The target is ATP synthase subunit delta from Bacilli.

Target sequence: MNRKYVVARTYGKALFTEAIQLKSVSEIYQEMLQLREVYRQVPDLGDILSDDRLTVYEKVNIVKDLENSFSDTVGKFIHTVYDYGRMNEMPAIIDEFEHLYYEQFGIIVVDVTTAVALNMDQRHDLEERLAIQFHANKVVIRPKINPSIMGGMVIESEHRVIDQSIRNELSEIHAALLK

Starting minibinder sequence: MREELRKRRLEIMYVILLAKLEAEAEEEGEEPFTEEEKEALAEVVKRYFERYGDKHLNFSDEEDRRFVREEFEKLLA

Structure prediction before any mutation:
Amino acid sequence: MNRKYVVARTYGKALFTEAIQLKSVSEIYQEMLQLREVYRQVPDLGDILSDDRLTVYEKVNIVKDLENSFSDTVGKFIHTVYDYGRMNEMPAIIDEFEHLYYEQFGIIVVDVTTAVALNMDQRHDLEERLAIQFHANKVVIRPKINPSIMGGMVIESEHRVIDQSIRNELSEIHAALLK
Amino acid sequence: MREELRKRRLEIMYVILLAKLEAEAEEEGEEPFTEEEKEALAEVVKRYFERYGDKHLNFSDEEDRRFVREEFEKLLA
């Protein structure tokens, strides 16, 4: 059994279950996204907090900065993850929480590659149109930029099969956005 | 004093603060922070530690939020 996935599943599910009981799933998910951004910008954060050359006092100061920046529930969760020595697993824990969130709320993730970045209005309009086409409650776009596609748009879903009828409709959406 | 550790802690706090403030801006329909604004925010974190020492910036505390807003506005004036 892969210990990495067991840890992520265990901690992620525990937080998600608590978030459901507290009726705060959306708020806690937004905090998970913010925490993920912190790890993205400081990719060695888990290593810093696991570094044996740092004293417990030094590590606790950084953990307190994290705890004080989030809600009581998320702050206590961060503290628990730190106490069990799992801060390197936090990105995978967040991924599992997000997976459960998407399942709970019928959210489909769609990768969209364009030659030039979509602005916020274009992204929101595309998300609305794609939700209709995929018969989903909501679509979340993960944008990618590839100038080599000559102004086209590539739309992929890791959770849905894209068939010919969907491709035709996506072509119409693409043409509407470019206008 | 461990100068490199202090720099890392300041960097981490800056990243946390930026992530929280950009999430608020997005919720209110505002644009992401410019590079000038990000530089100003980094300076705000330094000023917080200078004024309050080893305290931990608390995003839920109104006095801390007021400090951040007022220093941010001063730096961009």
């Amino acid at each position: 059994m892969n210990r990495k996935y067991v840890v992520a599943r265990t901690y992620g599910k525990a937080l998600f279950t608590e978030a459901i009981q507290l009726k705060s799933v959306s708020e806690i998910y937004q905090e998970m996204l913010q925490l993920r951004e912190v790890y993205r910008q400081v990719p060695d954060l888990g290593d810093i907090l696991s570094d044996d050359r740092l004293t417990v006092y030094e590590k606790v100061n950084i953990v307190k900065d994290l705890e004080n920046s989030f809600s009581d529930t998320v702050g206590k969760f961060i503290h628990t993850v730190y106490d069990y020595g799992r801060m390197n697993e936090m990105p995978a824990i967040i991924d599992e929480f997000e997976h459960l969130y998407y399942e709970q709320f019928g959210i489909i993730v769609v990768d969209v590659t364009t030659a030039v970045a979509l602005n916020m209005d274009q992204r929101h309009d595309l998300e609305e149109r794609l939700a209709i086409q995929f018969h989903a409650n909501k679509v979340v776009i993960r944008p990618k930029i590839n100038p080599s596609i000559m102004g086209g748009m590539v739309i992929e879903s890791e959770h849905r099969v894209i068939d010919q009828s969907i491709r035709n409709e996506l072509s119409e959406i693409h043409a509407a956005l470019l206008k | 004093m461990r100068e490199e550790l202090r720099k890392r802690r300041l960097e981490i706090m800056y990243v946390i603060l930026l992530a929280k403030l950009e999430a608020e801006a997005e919720e209110e329909g505002e644009e992401p922070f410019t590079e000038e604004e990000k530089e100003a925010l980094a300076e705000v974190v330094k000023r917080y530690f200078e004024r309050y020492g080893d305290k931990h910036l608390n995003f839920s505390d109104e006095e801390d939020r007021r400090f951040v807003r007022e220093e941010f506005e001063k730096l961009l004036a």

All the structures and binding effects described here are computed predictions, not measurements.

Trial 1 makes two swaps in the binder's first helix, Arg8 to Leu and Arg9 to Phe. Arg8 forms a salt bridge with target Asp44, while Arg9 forms one with target Asp65 and rests against Asn61. The pair is predicted to destabilize the complex severely. No reliable pose emerges, so new contacts cannot be read, but neither hydrophobic replacement can pair with an aspartate, which is a likely cost.

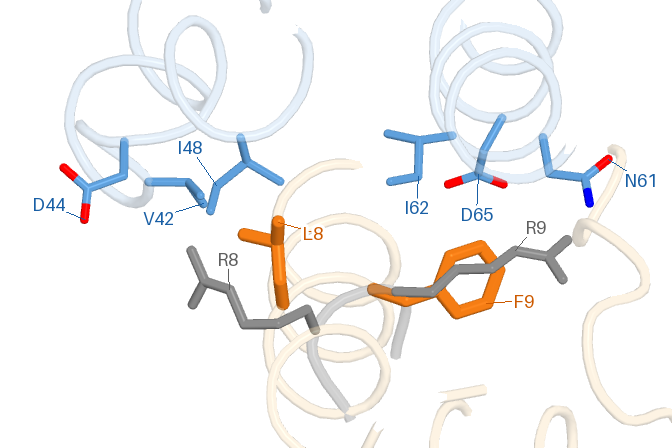
Arg8 to Leu and Arg9 to Phe near target Asp44 and Asp65, with old side chains gray, new ones orange and target residues blue. Only one of the repeated predictions is pictured each time, with dashes for its possible hydrogen bonds; some don't hold up in repeat predictions, and the text doesn't count them.

Trial 2 returns to the starting design with Leu5 to Tyr in the first helix and His56 to Pro in a loop. Leu5 lies against target Glu58; His56 touches target Asn61 and Lys64 and hydrogen-bonds to Asp65. These swaps are predicted to stabilize the complex, and the variant becomes the parent, the design that trials build on until one betters it. Tyr5 reaches target Leu54, Glu58 and Ile62 and hydrogen-bonds to Asn61. Pro56 still touches target Lys64, and the backbone of binder Leu57 gains hydrogen bonds to target Asp65 and Asn68. The ring's broader packing, a stiffer loop, or both could be responsible.

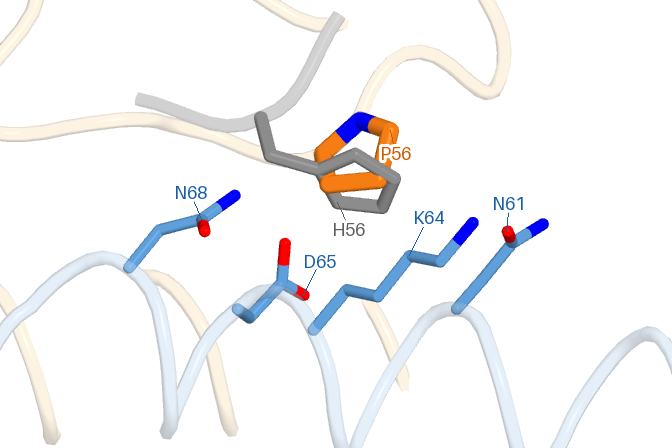
His56 to Pro beside target Asn61, Lys64, Asp65 and Asn68.

Trial 3 changes Arg2 to Pro, Glu4 to Met and Ile12 to Val, all in the first helix. Arg2 pairs with target Glu58 and bonds to the backbone of target Arg53, a residue Glu4 only grazes. Ile12 sits on target Val42, Leu45 and Ile62. A large destabilization is predicted. Met4 gains packing against target Arg53 and Leu54, but Pro2 loses the arginine's bonds and Val12 keeps only Ile62. The lost salt bridge may matter, though its share cannot be separated.

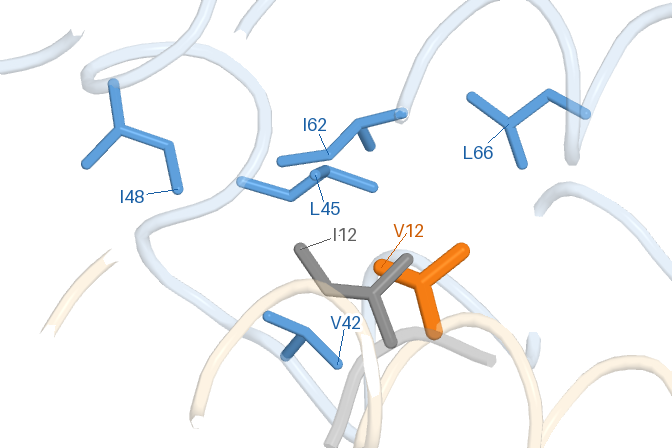
Ile12 to Val among target Val42, Leu45 and Ile62.

Trial 4 combines Glu4 to Asp, Ile12 to Pro and Met13 to Asp. Ile12 occupies its hydrophobic patch, while Glu4 and Met13 merely brush target Arg53 and Asp65, respectively. The combination is predicted to destabilize the complex greatly, leaving no trustworthy pose. Proline probably disrupts the helix, and Asp13 could be repelled by target Asp65.

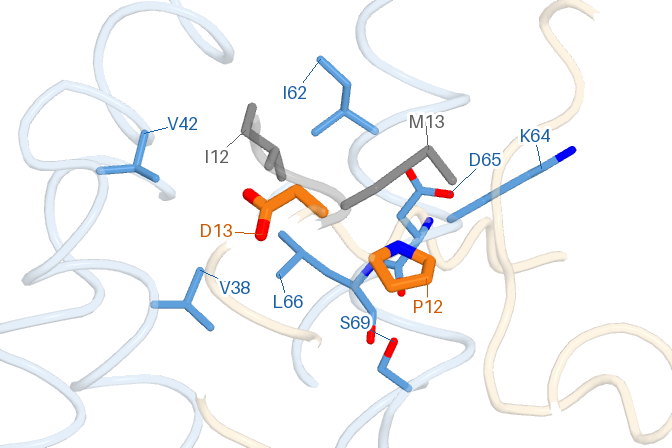
Ile12 to Pro and Met13 to Asp, laid onto the parent's pose near target Val42, Ile62 and Asp65.

In trial 5, the swaps are Tyr5 to Asn and Pro56 to Met. The tyrosine spans target Leu54, Glu58, Asn61 and Ile62, and the proline meets target Lys64. The prediction is a much less stable complex. Asn5 reaches only target Glu58, Met56 settles on target Asp65, and the binder shifts, pulling its Ile12 off the original patch. Either a shorter side chain at position 5 or a bulkier loop might unseat the helix.

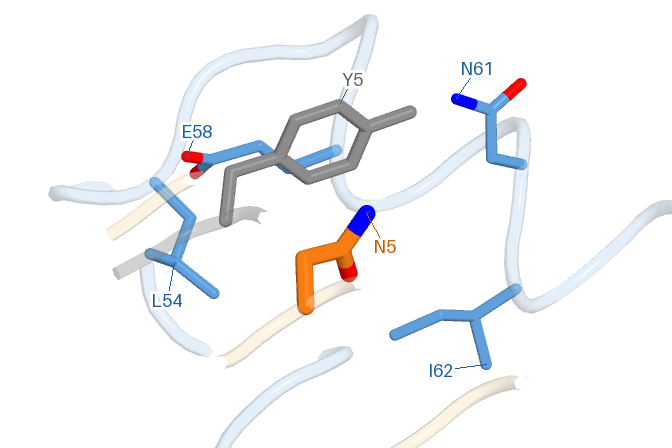
Tyr5 to Asn with target Leu54, Glu58, Asn61 and Ile62.

Trial 6 joins Lys20 to Arg in the first helix with Pro56 to Gly and Leu57 to Met in the loop. Lys20 hydrogen-bonds to target Gln34 and the Ser69 backbone, Pro56 touches target Lys64, and Leu57's backbone bonds to target Asp65 and Asn68. Predicted stability is about unchanged, and the parent stays. Arg20 preserves the lysine's hydrogen bonds and reaches target Phe70, perhaps offsetting the looser contact at both loop positions.

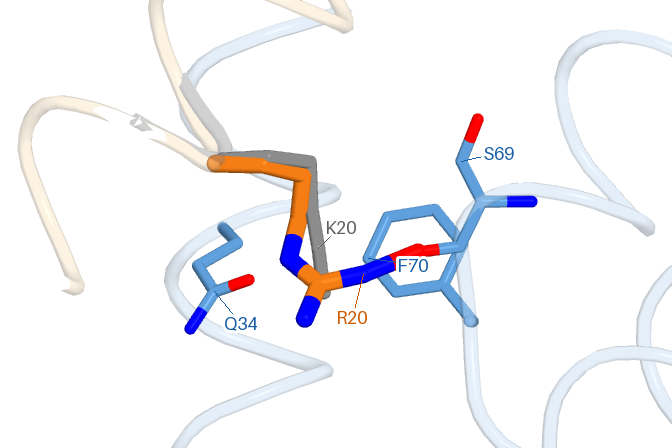
Lys20 to Arg near target Gln34, Ser69 and Phe70.

Trial 7 introduces Arg9 to Ser and Pro56 to Phe, replacing the salt-bridge partner of target Asp65 and the neighbor of target Lys64. Together they are predicted to destabilize the complex sharply. Ser9 only skims target Ile62, Phe56 leans on target Asp65, and the helix loses packing against target Val38 and Val42. An aromatic ring is probably a poor substitute for a positive charge beside that aspartate.

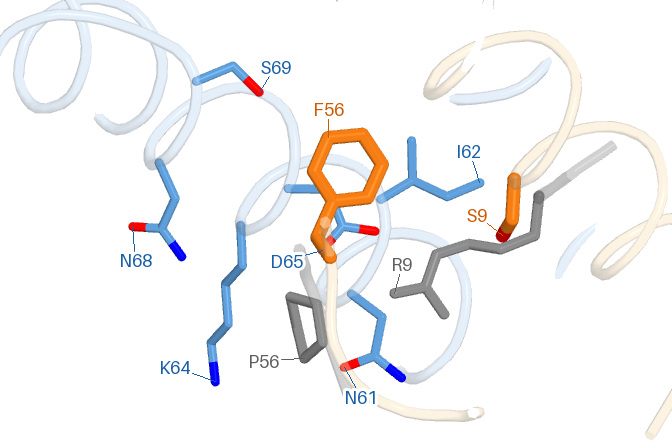
Pro56 to Phe and Arg9 to Ser around target Ile62, Lys64 and Asp65.

Trial 8 takes Tyr5 to Glu, Asn58 to Asp and Phe59 to Tyr. Tyr5 covers target Leu54, Glu58 and Ile62. In the loop, Asn58 touches target Asn68, while Phe59 bonds to it backbone to backbone and rests on target Ser69. The complex is predicted to be strongly destabilized. Glu5 lies close to target Glu58, suggesting repulsion, although it still bonds to Asn61. Both new loop residues disengage, and binder Ile12 leaves its patch.

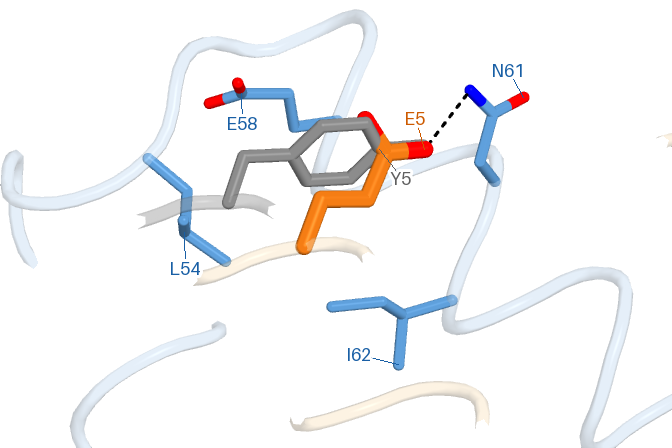
Tyr5 to Glu beside target Leu54, Glu58 and Asn61.

Trial 9 pairs Glu11 to Arg with Lys20 to Pro in the first helix. Glu11 lies against target Val42, and Lys20 links target Gln34 and Ser69. Predicted stability falls steeply. Arg11 gains a salt bridge to target Asp44, but binder Arg8 gives up its own and turns to target Asp51. Pro20 makes no lasting contact and may distort the helix, so the new charge pairing probably cannot repay the loss.

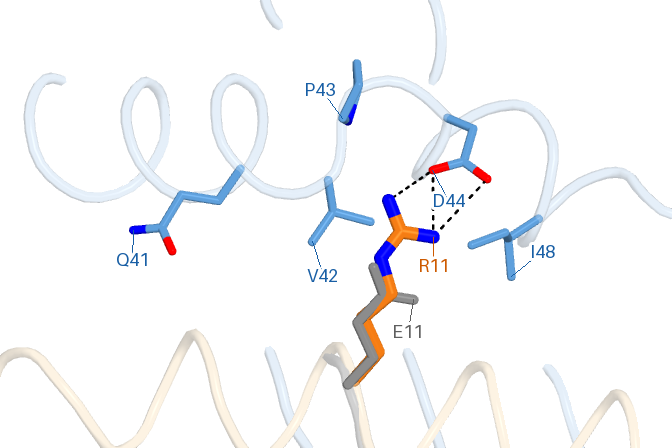
Glu11 to Arg near target Val42 and Asp44.

Trial 10 tries Ile16 to Val and Lys20 to Ser. Ile16, midway along the first helix, nestles against target Val38, Asp65 and Leu66; Lys20 bonds to target Gln34 and Ser69. The swaps are predicted to destabilize the complex considerably. Val16 no longer reaches target Asp65, and Ser20 retains only the Gln34 bond. Both keep their general character, hydrophobic or polar, so lost reach is a plausible cause.

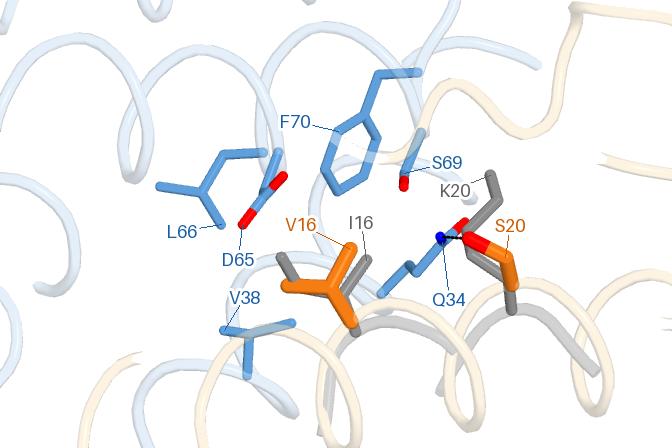
Ile16 to Val and Lys20 to Ser with target Gln34, Val38, Leu66 and Ser69.

Trial 11 brings Glu4 to Trp, Tyr5 to His and Ile16 to Gln. Glu4 hardly meets the target, whereas Tyr5 covers target Leu54 and Ile62, and Ile16 covers target Val38 and Leu66. Severe destabilization is predicted, with no dependable pose to inspect. Placing polar glutamine against hydrophobic side chains is one possible explanation.

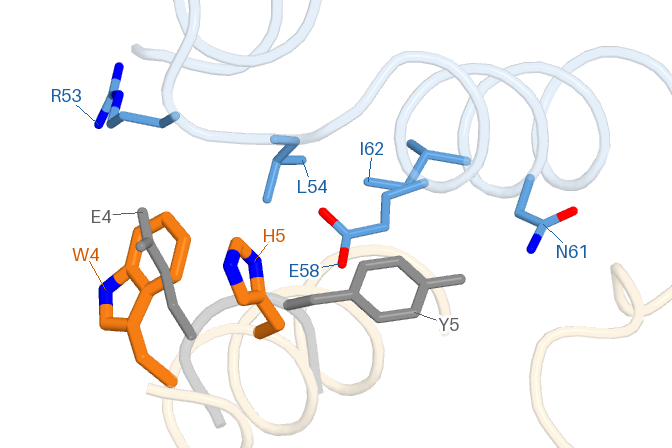
Tyr5 to His and Glu4 to Trp, laid onto the parent's pose near target Arg53, Leu54 and Glu58.

Trial 12 consists of Glu4 to Asp, Tyr5 to Asn and Asp54 to Tyr. Tyr5 packs broadly around target Glu58, while Glu4 grazes target Arg53 and the loop's Asp54 grazes target Tyr57 and Asn61. This set is predicted to destabilize the complex heavily. Asp4 and Tyr54 find no steady partner, Asn5 keeps only target Glu58, and binder Ile12 loses target Val42 and Leu45. The resemblance to trial 5 casts suspicion on Asn5 without isolating it.

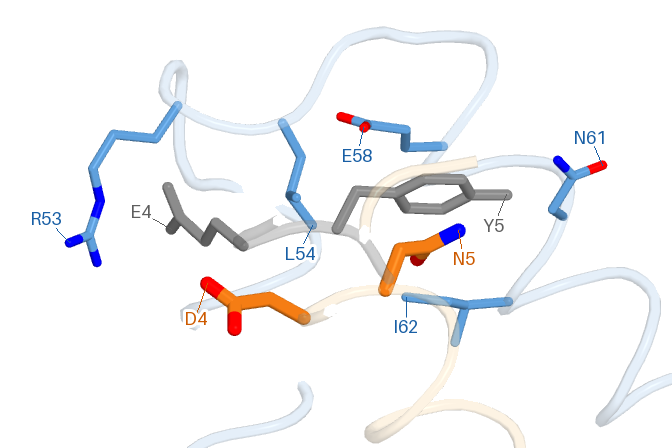
Tyr5 to Asn and Glu4 to Asp beside target Arg53, Leu54 and Glu58.

Trial 13 swaps Arg2 to Tyr and Met13 to His. Arg2 engages target Glu58 and the Arg53 backbone, and Met13 scarcely reaches target Asp65. The modelled complex is far less stable. His13 gains a hydrogen bond to target Asp65, but Tyr2 only brushes Glu58 and binder Ile12 loses much of its packing. As in trial 3, removing the arginine may release the start of the helix.

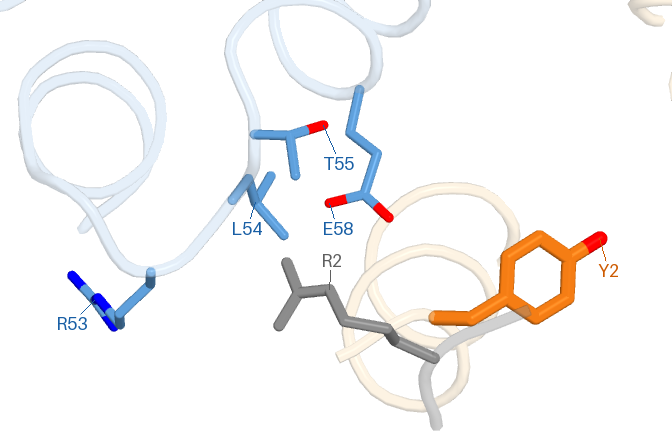
Arg2 to Tyr near target Arg53 and Glu58.

Trial 14 makes Arg9 to Gln, Ile12 to Tyr and Ile16 to His. Arg9 pairs with target Asp65, and the isoleucines between them cover target Val38, Val42, Leu45, Ile62 and Leu66. The swaps are predicted to destabilize the complex profoundly, and the binder cannot be placed with confidence. Bulky, partly polar rings probably suit this hydrophobic surface badly, and glutamine cannot supply a salt bridge.

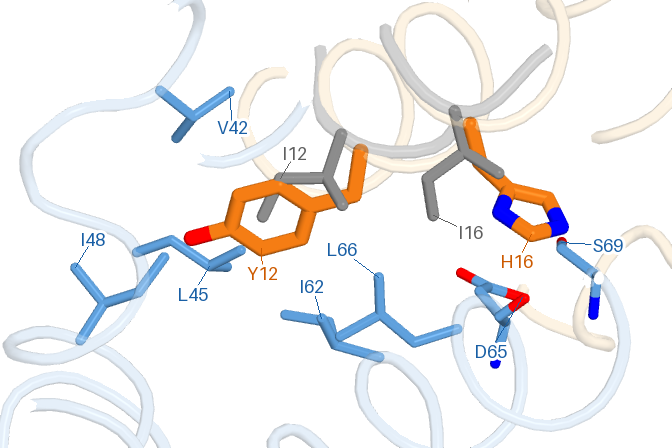
Ile12 to Tyr and Ile16 to His, laid onto the parent's pose near target Val42, Leu45, Ile62 and Leu66.

Trial 15 couples Ile12 to Val with Asp54 to Glu. Ile12 contacts target Val42, Leu45 and Ile62, while Asp54 just reaches target Tyr57 and Asn61. The predicted effect is roughly neutral, so the parent is retained. Val12 again keeps only target Ile62, but the longer Glu54 hydrogen-bonds to target Tyr57 and Asn61, possibly compensating. Valine can thus be tolerated here, which points toward the other swaps in trial 3.

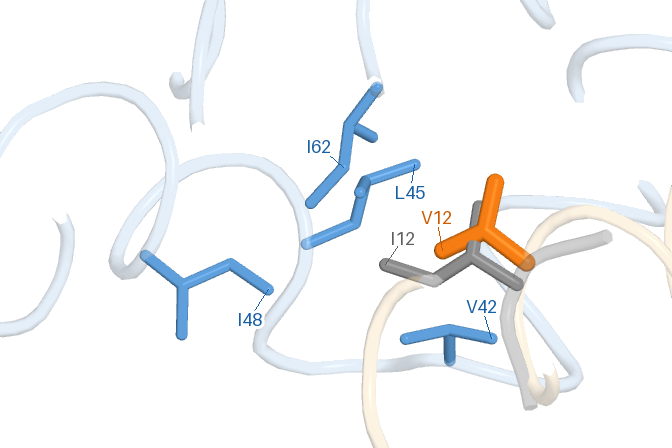
Ile12 to Val against target Val42, Leu45, Ile48 and Ile62.

Trial 16 changes Arg8 to Ile, Ala23 to Thr and Asp54 to Asn. Arg8 pairs with target Asp44, Ala23 meets target Gln34 late in the first helix, and Asp54 skims target Tyr57 and Asn61. The trio is predicted to destabilize the complex. Ile8 finds target Ile48 and Leu54, Thr23 hydrogen-bonds to target Gln34, and Asn54 stays marginal. The gains apparently fall short of replacing the salt bridge and the contacts lost elsewhere.

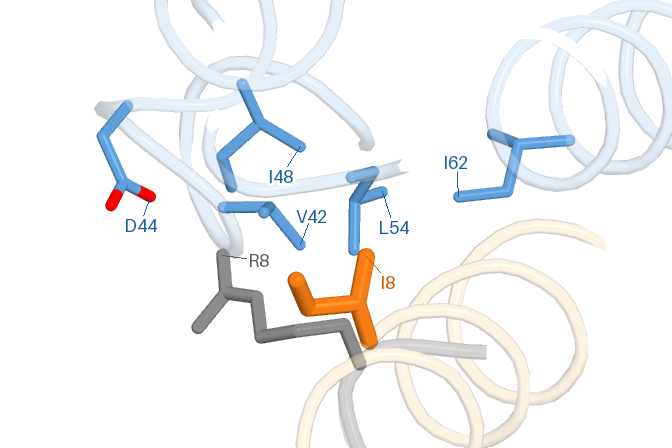
Arg8 to Ile among target Asp44, Ile48 and Leu54.

Trial 17 tests Tyr5 to Gln, Ala19 to Asn and Phe59 to Met. Tyr5 spans target Leu54, Glu58, Asn61 and Ile62, Ala19 in the first helix lightly touches target Gln34, Glu37 and Val38, and Phe59 meets target Asn68 and Ser69. Predicted stability holds about level, and the parent stands. Gln5 keeps target Leu54 and bonds to the Arg53 backbone, Asn19 settles against target Val38, and Met59 disengages. Glutamine's extra length may provide a hold that asparagine lacks at position 5.

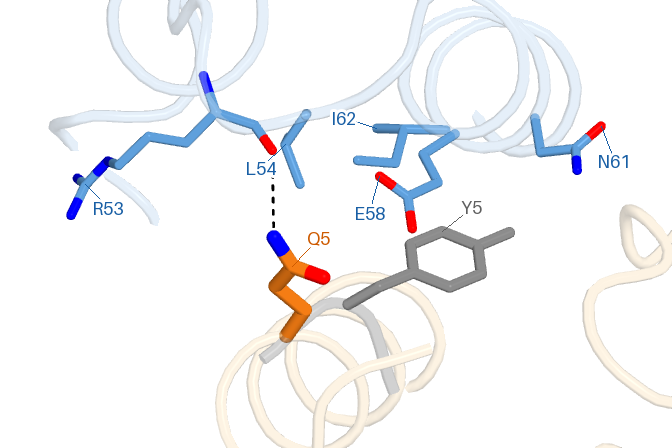
Tyr5 to Gln beside target Arg53, Leu54 and Glu58.

Trial 18 makes Met13 to Val and Val15 to Ala in the first helix, and Phe72 to Met in the third. Met13 grazes target Asp65, Val15 touches target Val38, Gln41 and Val42, and Phe72 has no steady target partner. The swaps are predicted to stabilize the complex, and all are kept. Val13 now rests on target Asp65, Ala15 retains Val38 and Gln41, and binder Arg8 and Arg9 gain packing against target Ile48 and Ile62, though Arg8 also nears positively charged target Arg53. Smaller side chains may let the helix settle better; the contacts do not explain any effect of Met72.

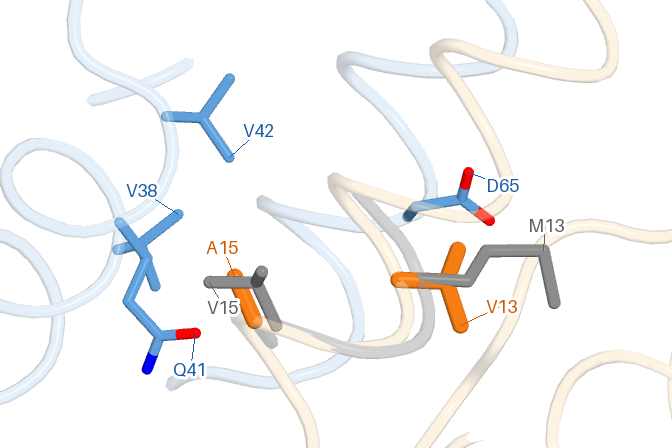
Val15 to Ala and Met13 to Val with target Val38, Gln41, Val42 and Asp65.

The best design overall comes from trial 18 and carries Leu5 to Tyr, Met13 to Val, Val15 to Ala, His56 to Pro and Phe72 to Met. Together these are predicted to stabilize the complex greatly relative to the start.

Final sequence: MREEYRKRRLEIVYAILLAKLEAEAEEEGEEPFTEEEKEALAEVVKRYFERYGDKPLNFSDEEDRRFVREEMEKLLA

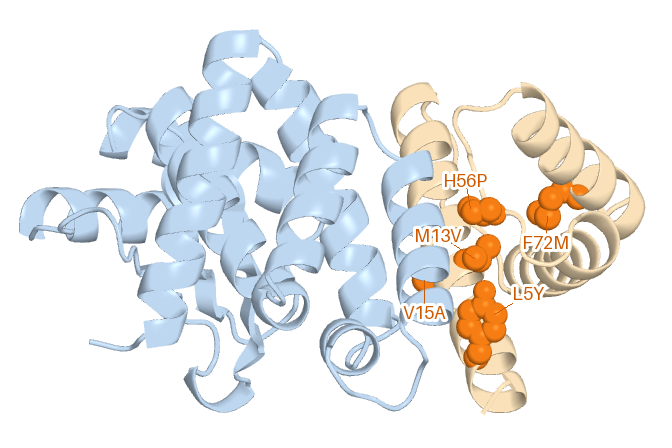
The whole final complex, with the target pale blue, the binder pale orange and side chains that differ from the start as orange spheres.

For this target, the predictions favor a helix with a hydrophobic center flanked by long polar side chains, although every trial mixes swaps and single-position preferences remain inferences. Binder Ile12 and Ile16 form that center, covering target Val38, Val42, Leu45, Ile62 and Leu66. Arginines at binder positions 8 and 9 pair with target Asp44 and Asp65, and keeping Arg2 also appears favorable, despite its lack of a firm contact in the final model. Position 20 suits lysine or arginine, long enough to link target Gln34 and Ser69. Position 5 favors reach and hydrogen bonding, with tyrosine in the best design and glutamine tolerated. Compact residues fit at 13, 15 and 56, where the neighboring loop lies along target Lys64, Asp65, Asn68 and Ser69.

The predictions argue against proline in the first helix, polar or bulky replacements for the central isoleucines, removal of those arginines, asparagine or a negative charge at position 5, a short side chain at 20, and large hydrophobic residues at 56. A new contact at the edge seldom helps predicted stability when the central packing is lost.